# Mutating a minibinder against a bacterial head-tail connector protein

The target is a head-tail connector protein from bacteria.

Target sequence: MEFQVVKGARTEGAAIITLEQAKANSKIDYDYEDALLQMYVDAIVDEFEGYTGSVILEREVSLYGSQWPTAKLVTGISPVQHISAVKYMDVDGVEQTLPTANYTVLKYDSGNGPKIVFNGELPEVEDDNDEAIEIQLVAGYATADMPSDIKKAALLSFSAVETFREDMPIKYNRTIYAVLQPYKKY

Starting binder: SETFVERVMRAAAPYLREYLEAALAADDDDDEEAARRRHIIEVRRRDMKRRLGFDGDTDADYLEFLRRQ

Computed backbone of the complex, before any changes:
Amino acid sequence: MEFQVVKGARTEGAAIITLEQAKANSKIDYDYEDALLQMYVDAIVDEFEGYTGSVILEREVSLYGSQWPTAKLVTGISPVQHISAVKYMDVDGVEQTLPTANYTVLKYDSGNGPKIVFNGELPEVEDDNDEAIEIQLVAGYATADMPSDIKKAALLSFSAVETFREDMPIKYNRTIYAVLQPYKKY
Amino acid sequence: SETFVERVMRAAAPYLREYLEAALAADDDDDEEAARRRHIIEVRRRDMKRRLGFDGDTDADYLEFLRRQ
């Protein structure tokens, strides 16, 4: 029994680094190519999320299912800041909120994300609804809480890509991926 | 064997595709903006040739290449 993952839009303003920060670090003092440079900043985020398999820029994520899990539900989302709510459609098709006493979140810092255990008597849910249960969570890092080593890796990456007319030293390639390794989802 | 820079350039392809499509659809009433768009497109075309092996000659070839990345 598998829950379907739906990732929302990235939180407005979420960033590893801003274009202004990237330009300042690389000592770029002109704006003629800002559209190009912004593409690099955006691509670096996408590459970091692709390499790690993790959600780095904060966003809402919903997990949908048709029945309450009988075992631990592995979210597969890392990192998770918190569960916002668990909603369900009751037998009359009315949206309800599951009390927090009916579930426990385990191992927020697990490499494959937290697990959710459902406790006690669980309410019946609407029949024939693939989305009868919705688990709402917030994933990734808020900009204010972005790990400093991820920010440093992004600044190094931007500098390398912006000045890449020369091949980047092999040492820096390995450094970028080594910094990202702890954030890699398993 | 693909380098980090090459991976980032490949990740940038969707953004560049959108930029090129917008530039091709843009009105032509701002010469300075048109020149800036052409500069950005040409810089990235040279990068695509050098780093990712793009060998086409037209904007249509370039758009098709970007879609495949």

Every structure and every change in binding described here is a computed prediction, and none has been measured.

Candidate 1. The starting binder is the first incumbent, the design to beat. Its A11 rests on target A43, A23 has no lasting contact, and R51 hydrogen-bonds to the backbone of target F164. Do A11S, A23V and R51F make a tighter or looser binder? Result: Far looser, by prediction. No reliable binding position emerges. Phenylalanine cannot supply arginine's hydrogen bond, but any of the three mutations could contribute.

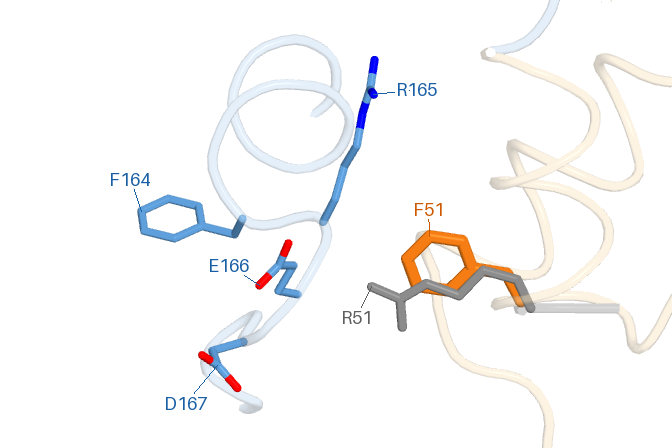
Binder mutation R51F, with the old side chain gray, the new one orange, and target F164, R165, E166 and D167 blue. Throughout, dashed lines are the polar contacts of just the one model drawn; the text goes by what most predictions agree on, which may be fewer bonds.

Candidate 2. R51E alone reverses the charge of the binder residue that bonds to target F164. How does binding shift, if at all? Result: Predicted binding shifts sharply downward. The new contacts are uncertain, but glutamate cannot donate that hydrogen bond and may be repelled by target E166 and D167.

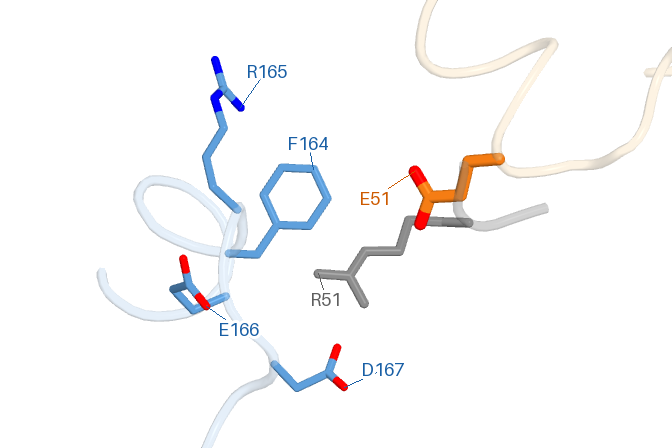
R51E overlaid on the incumbent's pose, beside target F164, E166 and D167.

Candidate 3. D47N neutralizes a residue in the binder's second helix that only grazes target Y40 and R165. Does it bind better or worse than the incumbent? Result: Much worse; modelled binding drops. The binder has no clear placement. Lost attraction to target R165 is plausible, though such light contacts hardly explain the size of the drop.

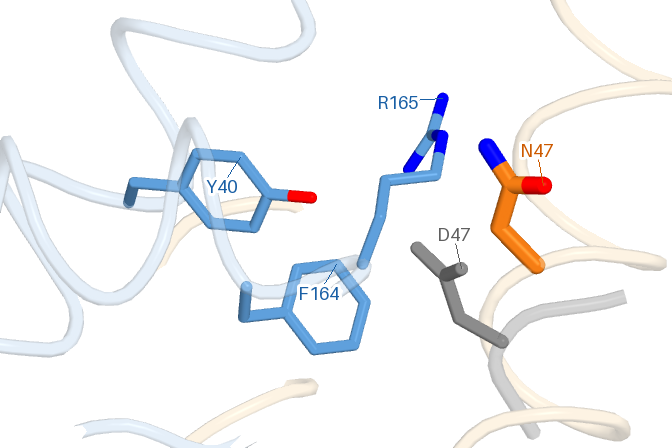
D47N overlaid on the incumbent's pose, near target Y40, F164 and R165.

Candidate 4. Binder F4 nestles among target F48, S157, M168, I176 and Y177. Binder Y15 lies against target M39, D42 and D46, hydrogen-bonding to the last, while binder A35 brushes target Y32. Weaker or stronger with F4S, Y15Q and A35P? Result: Far weaker, as computed. The complex is poorly defined. Removing two aromatic rings probably costs buried surface, and proline may disrupt the second helix.

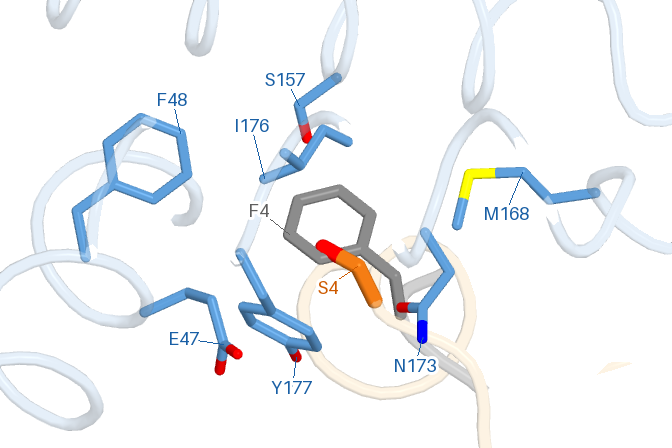
F4S among target F48, S157, M168, I176 and Y177.

Candidate 5. I40V trims a methyl group from a binder side chain that leans on target L36. What is the impact on binding strength? Result: Predicted strength decreases greatly. The binder no longer settles convincingly on the target. With the surrounding residues as they are, the contact with target L36 may depend on isoleucine's extra reach.

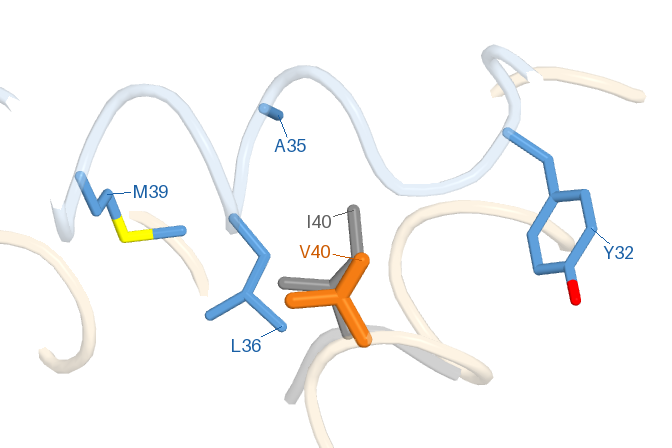
I40V beside target Y32, A35, L36 and M39.

Candidate 6. V8M lengthens a residue in the binder's first helix that sits against target I44, E47 and V161. Is this candidate tighter or looser than the incumbent? Result: Looser, in the prediction. Methionine's contacts cannot be assigned with confidence, but the site may suit compact valine better than a long, flexible chain.

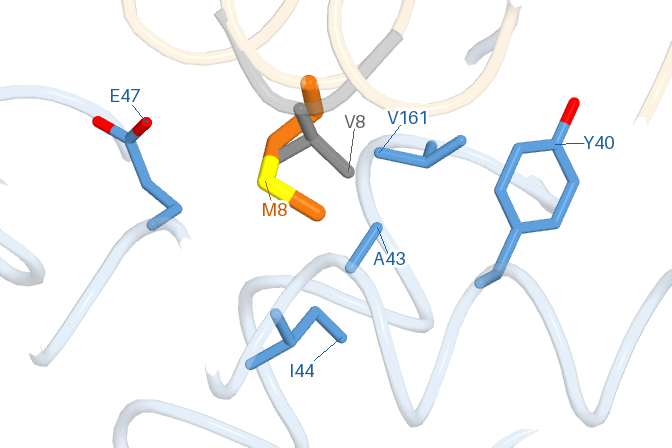
V8M near target I44, E47 and V161.

Candidate 7. Y19M replaces a binder ring that covers target A35 and M39. Which way, if any, does binding move? Result: Computed binding moves steeply downward. No dependable arrangement appears. Methionine is hydrophobic too, so the loss suggests that tyrosine's broad, rigid face matters here.

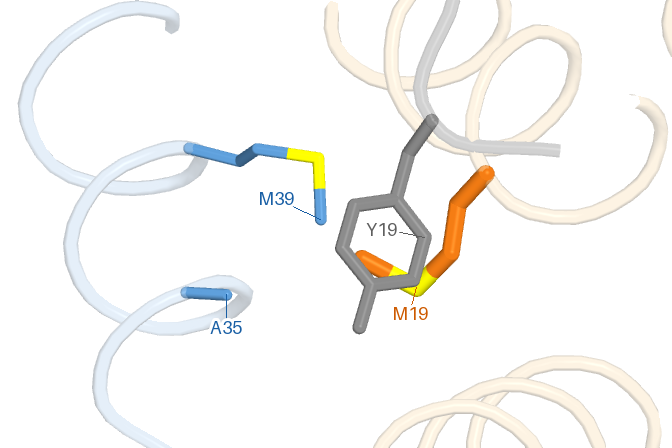
Y19M beside target A35 and M39.

Candidate 8. F4E, L16V and R51K change the binder residues that meet, respectively, the patch around target I176, target M39 and the backbone of target F164. Would someone ordering this candidate expect better or worse binding? Result: Far worse; expected binding drops. Its position on the target is unresolved. Placing a charge in a largely hydrophobic patch is a likely cost, though the two shorter side chains may also matter.

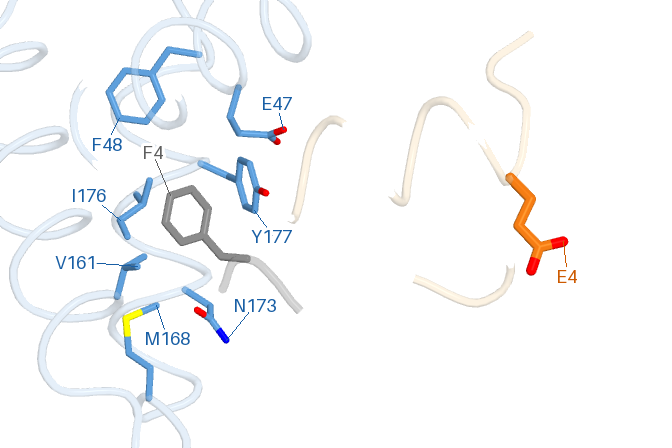
F4E overlaid on the incumbent's pose, near target E47, F48, I176 and Y177.

Candidate 9. Binder M9 has no consistent partner, binder A12 skims target M39 and A43, and binder V43 lightly meets target E33, L36 and R165. Weaker or stronger with M9T, A12F and V43A? Result: Much weaker, by prediction. Without a trustworthy structure the cause stays open, although a ring replacing alanine could crowd the target's helix.

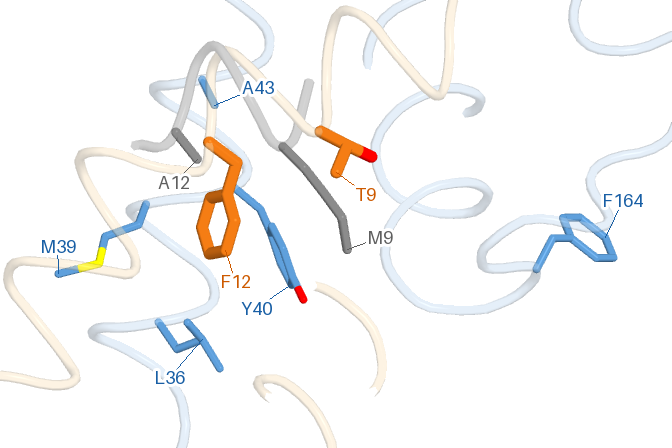
A12F and M9T near target M39, Y40, A43 and F164.

Candidate 10. F4W, M9W and A12T enlarge three binder residues: the ring against target F48 and I176, a methionine without a regular contact, and the alanine near target M39 and A43. What happens to binding strength? Result: Modelled strength decreases greatly, so the starting binder remains the incumbent. The bound geometry is uncertain, and the added bulk may keep the first helix from seating.

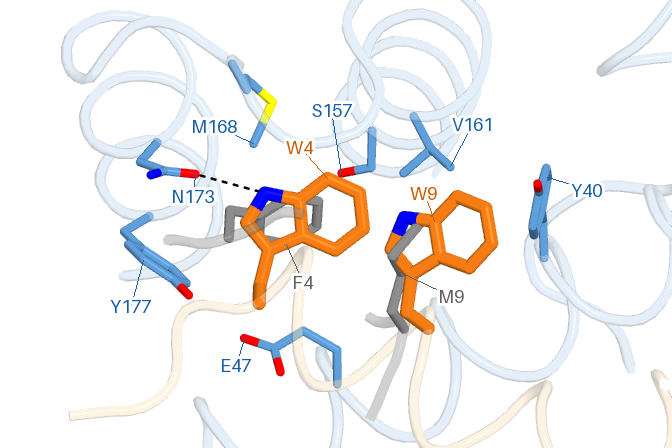
F4W and M9W near target Y40, V161, M168 and Y177.

Candidate 11. Binder I40 and R44 both contact target L36, and R44 also lies against target Y40 and hydrogen-bonds to it. Binder F54, in a loop, has no stable target contact. Do I40V, R44A and F54Y make a tighter or looser binder? Result: Far tighter, as predicted, and all three carry forward in the new incumbent. V40 and A44 both touch target L36, while Y54 still lacks a steady partner. Elsewhere, binder A12 gains contact with target Y40, binder V43 settles on target L36, and binder R36 hydrogen-bonds to the backbone of target D31. Removing the long arginine may let the helices fit more snugly. Since I40V alone loses, the gain appears to need R44A, F54Y or both.

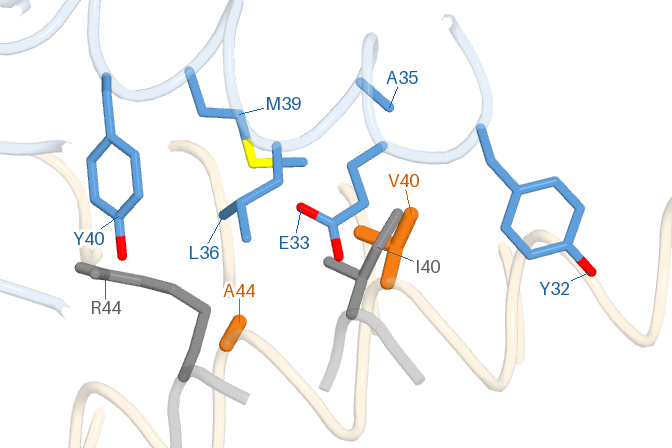
I40V and R44A beside target Y32, L36, M39 and Y40.

Candidate 12. V40W puts a double ring where the new incumbent's valine meets target L36. Does binding shift, and in which direction? Result: It shifts far downward in the prediction. The binder cannot be placed reliably, probably because tryptophan is too large for this closely fitted spot.

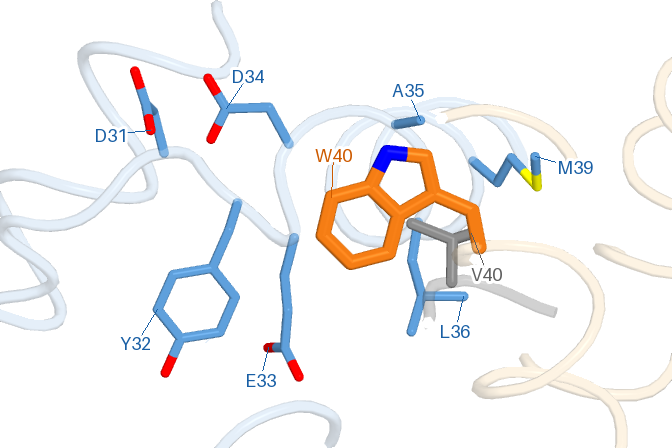
V40W near target Y32, A35, L36 and M39.

Candidate 13. F4L replaces a binder ring that now touches target F48, S157, N173, I176 and Y177, at a position whose backbone hydrogen-bonds to N173. Does this candidate bind better or worse? Result: Better; predicted binding improves, and F4L joins the incumbent. Leucine keeps the backbone bond and the contacts with target S157, I176 and Y177, but gives up packing against F48 and N173. The bond from binder R36 to target D31 also disappears. These losses do not explain the gain, though a smaller hydrophobic side chain may fit with less strain.

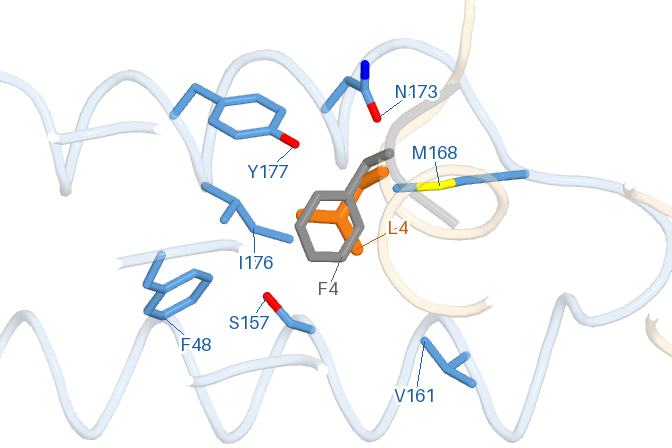
F4L among target F48, S157, N173, I176 and Y177.

Candidate 14. Binder L4 rests on target S157, I176 and Y177, binder R7 forms a salt bridge with target E47, and binder L16 touches target M39. Weaker or stronger with L4I, R7G and L16M? Result: Neither; computed binding is about the same, and the incumbent stays. I4 loses target S157 but keeps its other partners, G7 only grazes target E47, and M16 still meets target M39. Binder Y15 gains target A43, while binder M9 and A44 lose their contacts with target Y40 and L36, respectively. The salt bridge may be dispensable, or the other mutations may offset its loss.

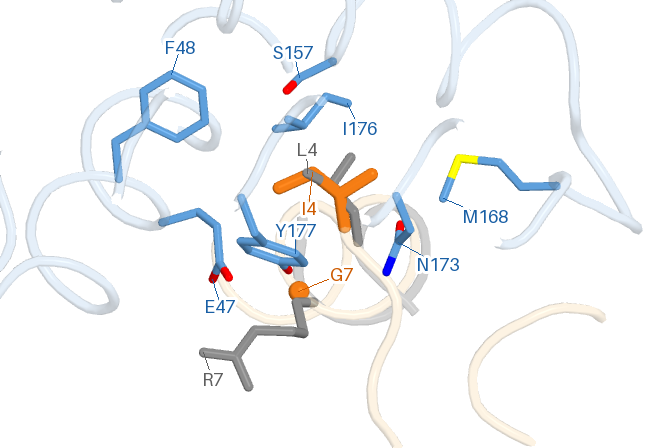
L4I and R7G near target E47, S157, I176 and Y177.

Candidate 15. A11P puts proline in the binder's first helix, where alanine sits against target A43. How is binding strength affected? Result: Predicted strength decreases. P11 still touches target A43, but binder A44 loses target L36. Proline lacks the backbone hydrogen that a helix uses for bonding, so it may introduce a distortion that spreads across the interface.

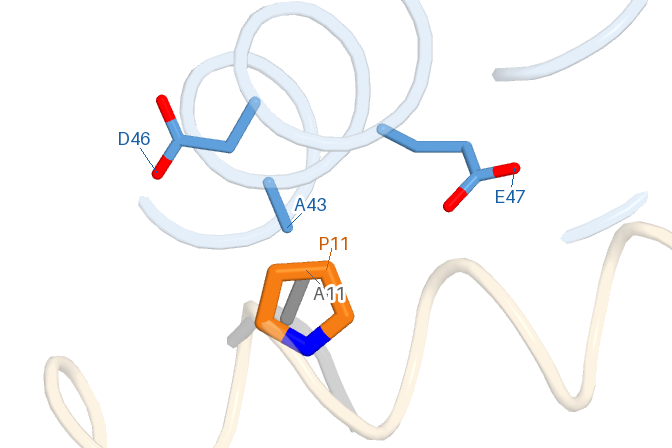
A11P beside target A43, D46 and E47.

Candidate 16. Binder A44 touches target L36, binder D47 now hydrogen-bonds to target Y40 and forms a salt bridge with target R165, and binder R51 bonds to the backbone of target F164. Do A44V, D47G and R51K make a tighter or looser binder? Result: Looser, as modelled. V44 keeps target L36, but G47 has no lasting contact and K51 merely brushes target F164. Binder M9 and A12 both lose target Y40. The missing polar links are a likely cause, consistent with the earlier losses from D47N and R51E.

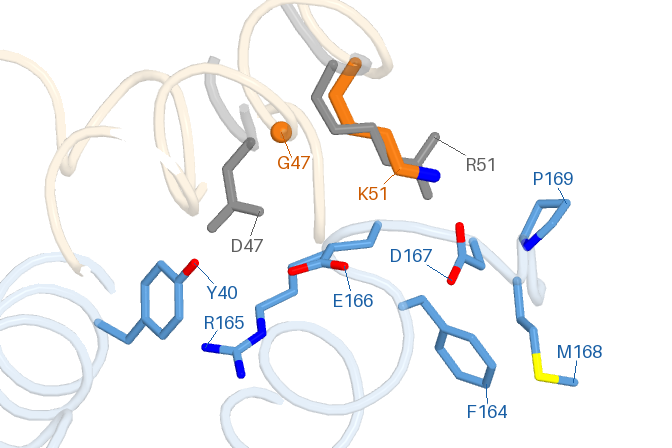
R51K and D47G near target Y40, F164, R165 and E166.

The best design overall is candidate 13, which carries F4L, I40V, R44A and F54Y. It is predicted to bind far better than the starting binder, and its interface is modelled with confidence.

Final binder: SETLVERVMRAAAPYLREYLEAALAADDDDDEEAARRRHVIEVARRDMKRRLGYDGDTDADYLEFLRRQ

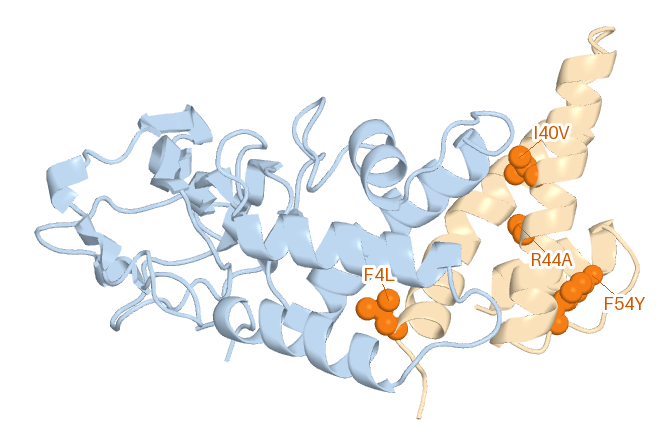
The whole final complex, with the target pale blue, the binder pale orange, and side chains that differ from the start as orange spheres.

So what does this target want from a binder? Along the binder's first helix, the predictions favor hydrophobic side chains of carefully matched size. Leucine beats phenylalanine at position 4, against target S157, I176 and Y177, and valine beats methionine at position 8, against target I44 and V161. Small alanines at 11 and 12 fit against target A43 and Y40. Binder Y15, L16 and Y19 surround target M39, with the clearest evidence for an aromatic ring at 19.

Along the second helix, the predictions favor small nonpolar residues at 40, 43 and 44 around target L36, although V40 and A44 succeed only as a set with Y54. They also favor an aspartate at 47 for target Y40 and R165, and an arginine at 51 for the backbone of target F164. They argue against great bulk at 40, neutralizing 47, a negative charge at 51 and proline within the contacting helices. Polar residues at 4 and larger ones at 12 also look unfavorable, though these appear only alongside other mutations.